Substitutions in a nanobody against a ribonuclease P protein

The starting design was a 126-residue nanobody, modelled with its CDR3 loop lying along a strand of the ribonuclease P protein component from Cycloclasticus. All structures and outcomes described here are unverified computational predictions.

Target sequence: MLTVLARKKNLSGARLGLAIAKKNVKRAVKRNAIKRVVRESFRQQKEHLSGYDFVILCRHKAASASKKELATSINRHWIRFMKSE

Starting nanobody: QVQLVESGGGLVQAGGSLRLSCAASGRIDSSYVRGWFRQAQGKEREFVATISASGRRTYYTNSVKGRFTISRDDATNTVYLQMNSLKPEDTAIYYCAASLLIAVNPGDWEDAAEYWGQGTQVTVSS

Co-folded model of the target and the binder:
């Protein structure tokens, strides 16, 4: 549903980019809803993600995902990243 | 121009071993994640292995675990794939790849790959 890519940097802090292609999520309301869920989750974890910049890609399956499913998915990615990094 | 060059492919009998090498040049340095993919005739390219920039984290597709080992030598800017206990189903063109990007889920790393080699053929006969 979501792909999370990271790049290590030599600076403190963390930044988030979102790449939600219209071809994968056609409705603007849905794209904005996804952005809000991902941004809020990132904001809650930002202190633990310092030293990296992130890009979130949406796959087609994200277009039909509920707000709760999206939040669960993105939170799992942060937990996995923090355990591996 | 940035290049990744694979070598070490060839014909080997089942049960045998090969070591593939992937030398990098240009701006691909020790800060890059490196990986191997393969493509058998008539099939989609598939993930084989990745190794982190530090060399401390490696990931393998299930079909090669315990048989293949990815490693890196940053002094020569070269990544290796040691392939042991080879099977005919390992027959494929093997590609190396590189990226500054980490995929949080390693199976998604193809989406992160920035540079690709031209490939080296591995053929495993029965």
């Amino acid at each position: 549903m979501l792909t999370v890519l990271a790049r290590k940097k030599n600076l403190s802090g963390a930044r988030l980019g979102l790449a939600i292609a219209k071809k994968n999520v056609k409705r603007a309301v849905k794209r904005n809803a996804i952005k809000r869920v991902v941004r809020e989750s990132f904001r809650q974890q930002k202190e633990h993600l310092s030293g990296y910049d992130f890009v979130i890609l949406c796959r087609h399956k994200a277009a039909s995902a509920s707000k709760k499913e999206l939040a669960t998915s993105i939170n799992r990615h942060w937990i996995r990243f923090m355990k591996s990094e | 121009q940035v290049q990744l060059v694979e070598s070490g492919g060839g014909l080997v009998q089942a049960g045998g071993s090969l070591r593939l090498s992937c030398a990098a040049s240009g701006r691909i340095d020790s800060s890059y994640v490196r990986g191997w993919f393969r493509q058998a005739q008539g099939k989609e390219r598939e993930f084989v292995a990745t190794i982190s920039a530090s060399g401390r984290r490696t990931y393998y597709t299930n079909s090669v675990k315990g048989r293949f080992t990815i490693s890196r030598d940053d002094a020569t800017n070269t990544v290796y794939l040691q392939m042991n206990s080879l099977k005919p189903e390992d027959t494929a063109i093997y590609y190396c790849a590189a990226s500054l990007l980490i995929a949080v889920n390693p199976g998604d790393w193809e989406d992160a790959a920035e540079y690709w080699g031209q490939g080296t053929q591995v053929t495993v006969s029965s």

Numbering runs sequentially along each chain, without an antibody scheme. In CDR3, I102 and V104 formed backbone hydrogen bonds with target A6 and V4, and V104 also nestled against the target's helix residues H77, R80 and F81. Binder L100 and L101 lay against target R7, A112 rested on L5, and D108 and D111 formed salt bridges with R59. From CDR2, R57 reached target S84 and E85. Each step was compared with the working design, the best found up to that point.

With R57H+V104Q, the complex was predicted to form far less readily. No reliable pose emerged, so the new contacts are unknown. Glutamine put a polar group where valine had met the target helix, a plausible cost, though the change at binder position 57 may also have contributed.

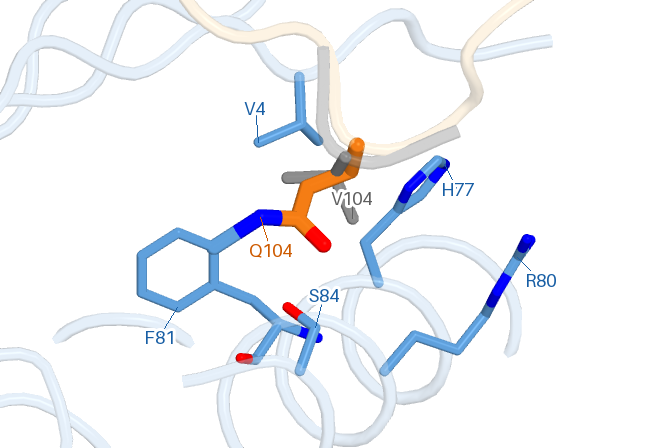
V104Q with target V4, H77, R80, F81 and S84, showing the old side chain in gray, the new in orange and target residues in blue. Dashes in these pictures mark polar contacts in a single prediction; the text counts only contacts that most of the models share.

The I102L variant was a weaker predicted binder than the working design. Leucine kept the backbone bond and packing with target A6, and binder L101 gained contact with L5, so the contacts do not explain the decline.

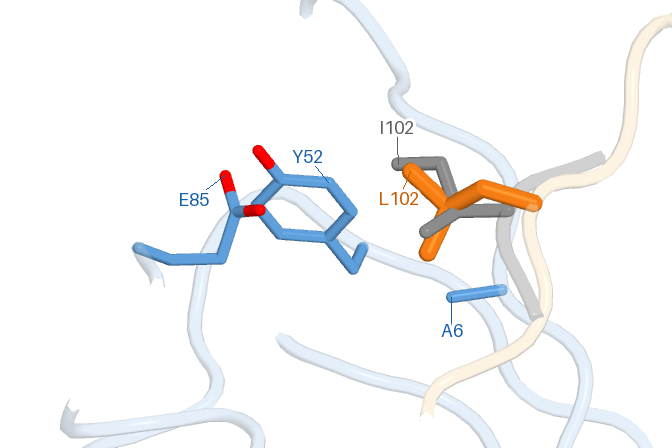
I102L with target A6, Y52 and E85.

The A103I variant was expected to bind much less tightly, and could not be placed with confidence. Alanine had only grazed target V4 and L5. Between the two residues bonded to the target's backbone, there may have been no room for a branched side chain.

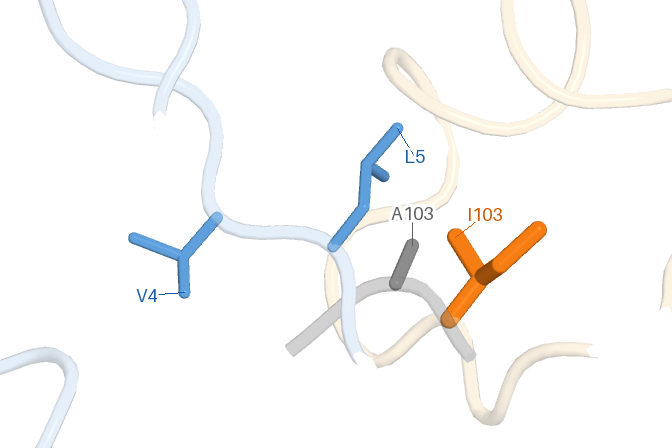
A103I, laid onto the earlier design's pose, with target V4 and L5.

R57K+V104P greatly weakened predicted binding and left the pose uncertain. Lysine preserved the charge at position 57, but proline lacks a backbone NH and could have disrupted the pairing with target V4. The two effects were not separated.

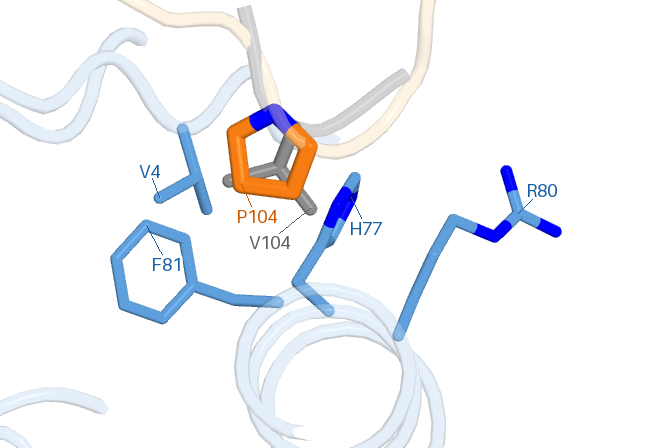
V104P with target V4, H77, R80 and F81.

After D108H, the modelled complex formed much less readily, with no dependable pose. Aspartate had touched target T3 and paired with the positive R59, a salt bridge that histidine would be unable to replace.

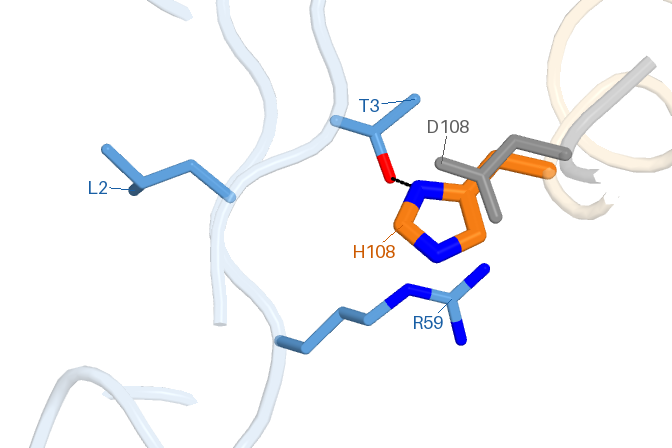
D108H with target L2, T3 and R59.

The L100W+A103M variant was a far weaker predicted binder, and its placement was unresolved. Both substitutions added bulk, one beside target R7 and the other beside V4 and L5. Crowding at position 103 would agree with A103I, but the tryptophan could also have been responsible.

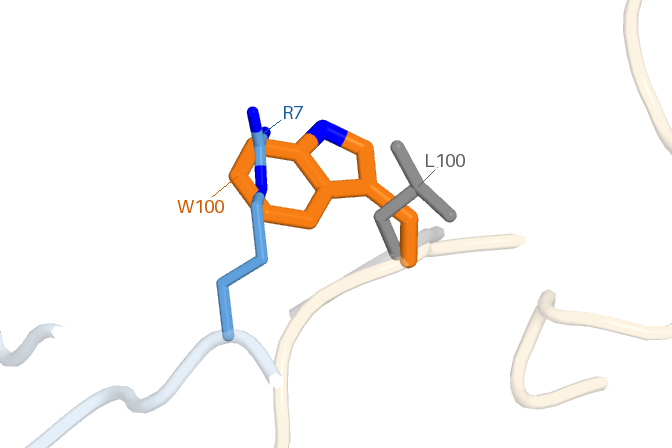
L100W, laid onto the earlier design's pose, with target R7.

The P106Y variant was computed to bind far less tightly and gave no trustworthy pose. Proline had made no lasting target contact, so its value may have lain in holding the shape of CDR3.

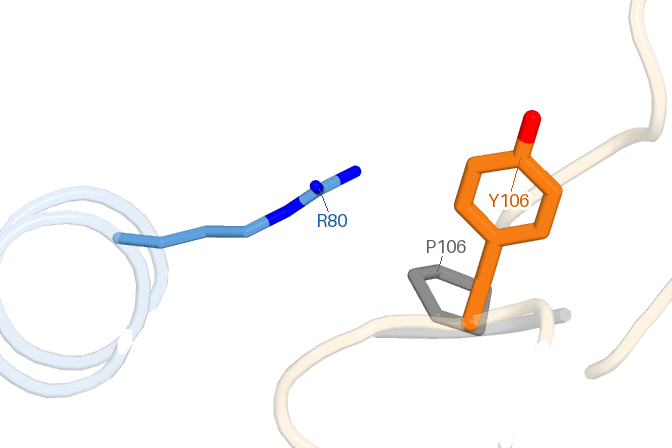
P106Y with target R80.

R57N improved predicted binding and entered the working design. Arginine had lain against target S84 and E85 and hydrogen-bonded to the S84 backbone, whereas asparagine merely brushed S84. Elsewhere, binder D111 gained a hydrogen bond to target T3. The shorter side chain may have let CDR3 settle better.

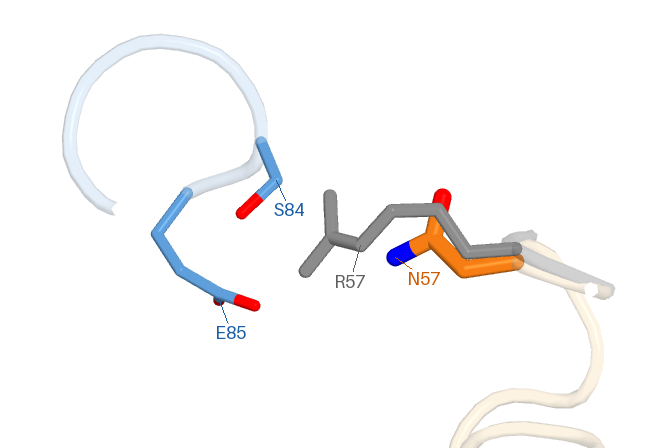
R57N with target S84 and E85.

With L101W+I102F, the complex was predicted to form more readily, and both substitutions were kept. Where leucine had met target R7, tryptophan spread across L5, A6, R7, D53, F54 and V55. Phenylalanine retained isoleucine's hold on A6 and reached Y52, F81 and E85 as well. The broad rings probably covered surface that the smaller residues had left exposed, although this step could not divide the credit.

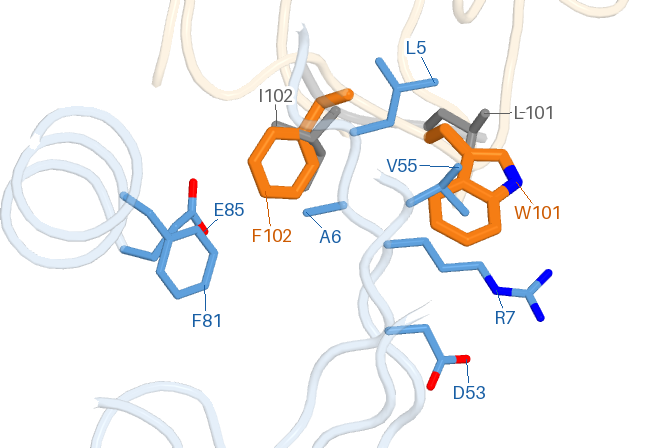
L101W+I102F with target L5, A6, R7, D53, V55, F81 and E85.

The A53P+D111Y variant was about equal to the working design in predicted binding and was set aside. Binder position 53 made no steady target contact before or after. Tyrosine at 111 lay against target T3 and L57, giving up aspartate's hydrogen bond to T3 and salt bridge to R59. Packing may have offset the lost polar bonds.

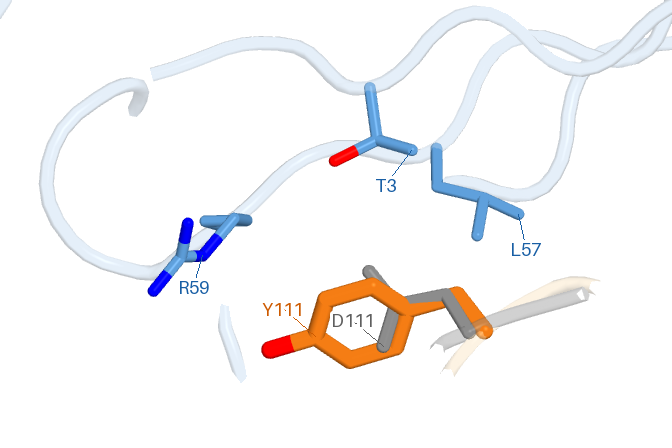
D111Y with target T3, L57 and R59.

The F102Y+A112P variant was expected to bind much less tightly. Tyrosine held on to target A6 and hydrogen-bonded to E85, but lost the packing against Y52 and F81, perhaps because its hydroxyl redirected the ring. Proline still touched target L5 as alanine had, though it may have strained the loop.

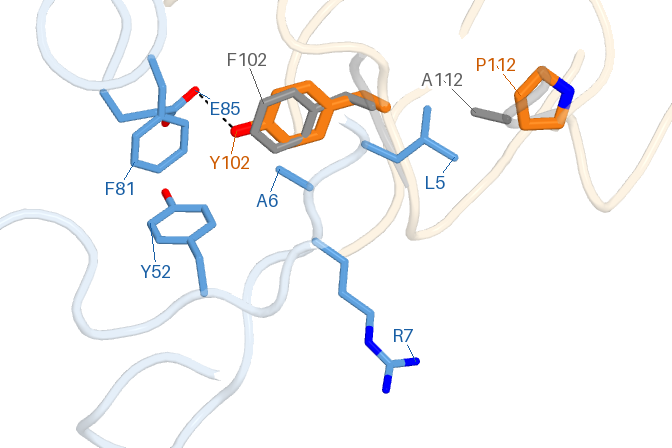
F102Y+A112P with target L5, A6, R7, Y52, F81 and E85.

W101Q+F102L sharply weakened predicted binding, and the model found no convincing pose. Both aromatic rings were removed together, presumably along with their wide coverage of the target's strands and nearby F81.

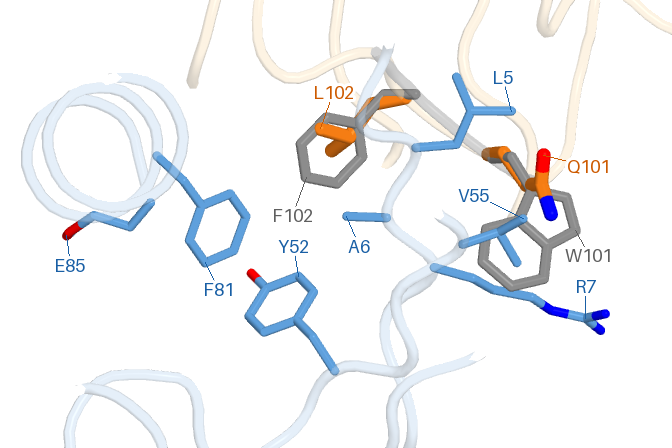
W101Q+F102L with target L5, A6, R7, Y52, V55, F81 and E85.

With F102V alone, the modelled complex formed less readily. Valine kept the backbone bond and packing with target A6 but fell short of Y52, F81 and E85, while packing against T3 passed from binder D108 to D111. This isolated change suggested that the phenylalanine ring itself was useful.

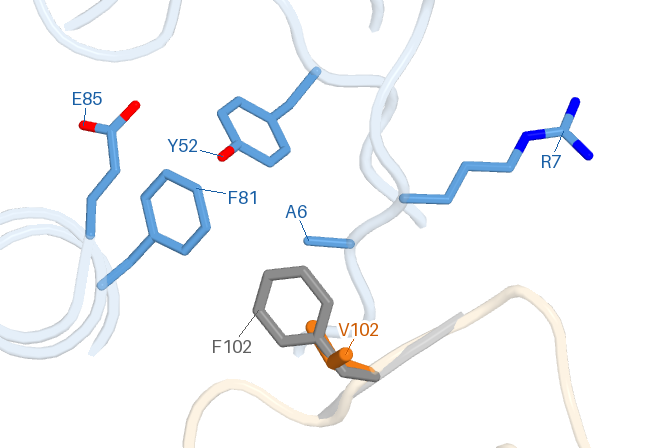
F102V with target A6, R7, Y52, F81 and E85.

The V104N variant was a much weaker predicted binder. Asparagine stayed paired with target V4 and added a hydrogen bond to the H77 backbone. However, valine's packing against H77, R80 and F81 disappeared, as did a hydrogen bond its backbone had been making to R80. A polar bond was apparently a poor substitute for a close nonpolar fit.

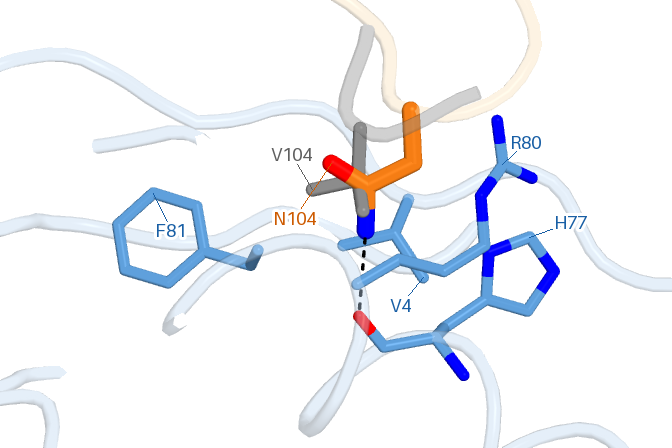
V104N with target V4, H77, R80 and F81.

The V104Y+D111R variant was computed to bind far less tightly. Tyrosine lay against target S84 and lost all of valine's contacts, including the backbone bond to V4, as though too large for the site. Arginine still touched target L57 but lost aspartate's bonds to T3 and R59, and brought a positive charge to a basic region. Either change could have been costly.

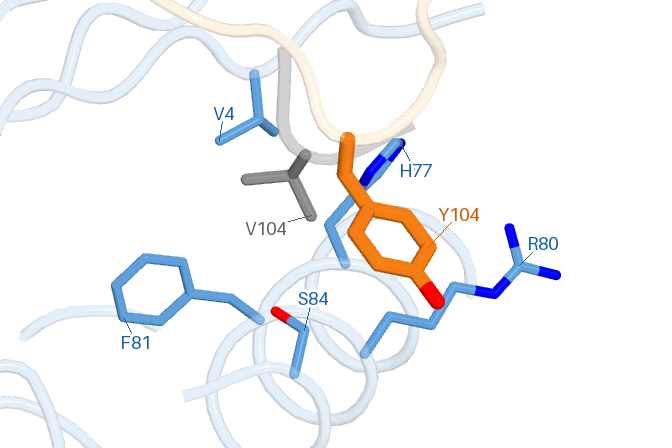
V104Y with target V4, H77, R80, F81 and S84.

G107P+D111Y improved predicted binding, and the pair was carried forward. Tyrosine rested on target L57 without aspartate's bonds to T3 and R59, and neither glycine nor proline at 107 made steady contact. Since D111Y had given no gain alongside A53P, proline may have helped by stiffening CDR3, but neither substitution was tested alone.

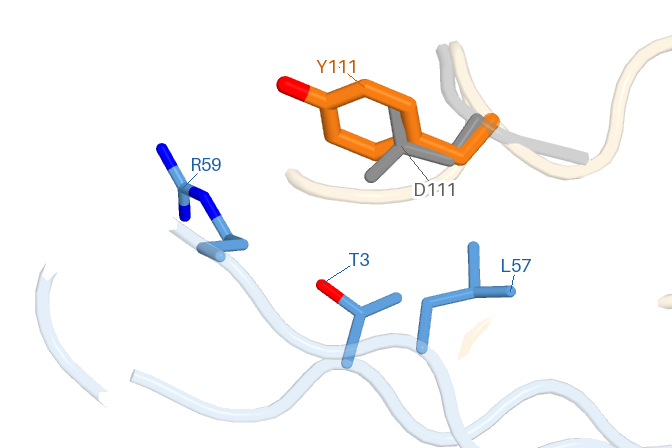
D111Y with target T3, L57 and R59.

With L100V, the complex was predicted to form about as readily, and leucine was retained. Both side chains only skimmed target A6 and R7, which may explain the tolerance. Binder Y111 lost its contact with target L57 at no evident cost.

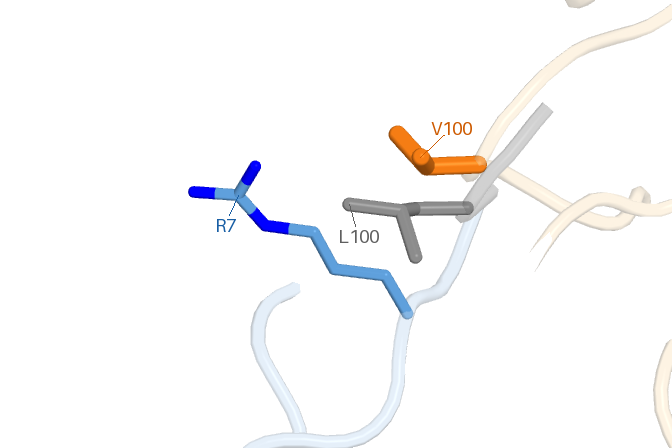
L100V with target R7.

The W101R+F102Y variant was a weaker predicted binder. Arginine kept contact with target L5, A6 and V55, but lost D53 and F54 and placed its positive charge near R7, where repulsion was likely. Tyrosine again traded packing against Y52 and F81 for a hydrogen bond to E85, and binder Y111 lost contact with target L57.

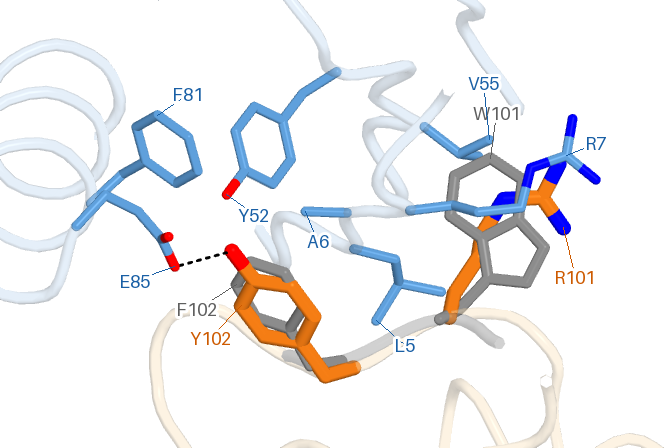
W101R+F102Y with target L5, A6, R7, Y52, V55, F81 and E85.

The best design overall carried R57N+L101W+I102F+G107P+D111Y. It had a confidently modelled interface and was predicted to bind far better than the start.

Final nanobody: QVQLVESGGGLVQAGGSLRLSCAASGRIDSSYVRGWFRQAQGKEREFVATISASGRNTYYTNSVKGRFTISRDDATNTVYLQMNSLKPEDTAIYYCAASLWFAVNPPDWEYAAEYWGQGTQVTVSS

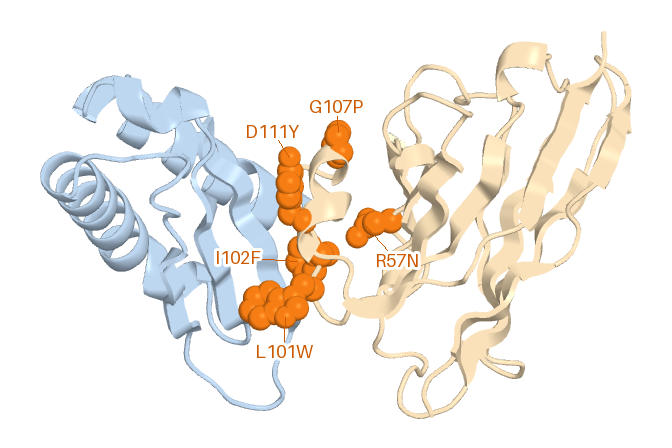
The final complex, with the target in pale blue, the binder in pale orange and side chains that differ from the start as orange spheres.

For this target, the predictions favored a CDR3 bonded through the backbones of positions 102 and 104 to target A6 and V4. They favored tryptophan at 101 across the target's strands, phenylalanine at 102 reaching Y52 and F81, and a compact, nonpolar valine at 104 against the helix. Aspartate at 108 supplied the remaining salt bridge to target R59, while the charge at 111 could give way to tyrosine. Around this core, they favored alanine at 103 and 112, proline at 106, proline at 107 together with Y111, and asparagine over arginine at binder position 57. The changes to avoid were added bulk at 103, polar or large residues at 104, loss of D108 and, on evidence from paired substitutions only, positive charges near target R7 or R59. New hydrogen bonds at 102 or 104 did not appear to repay the nonpolar packing they displaced.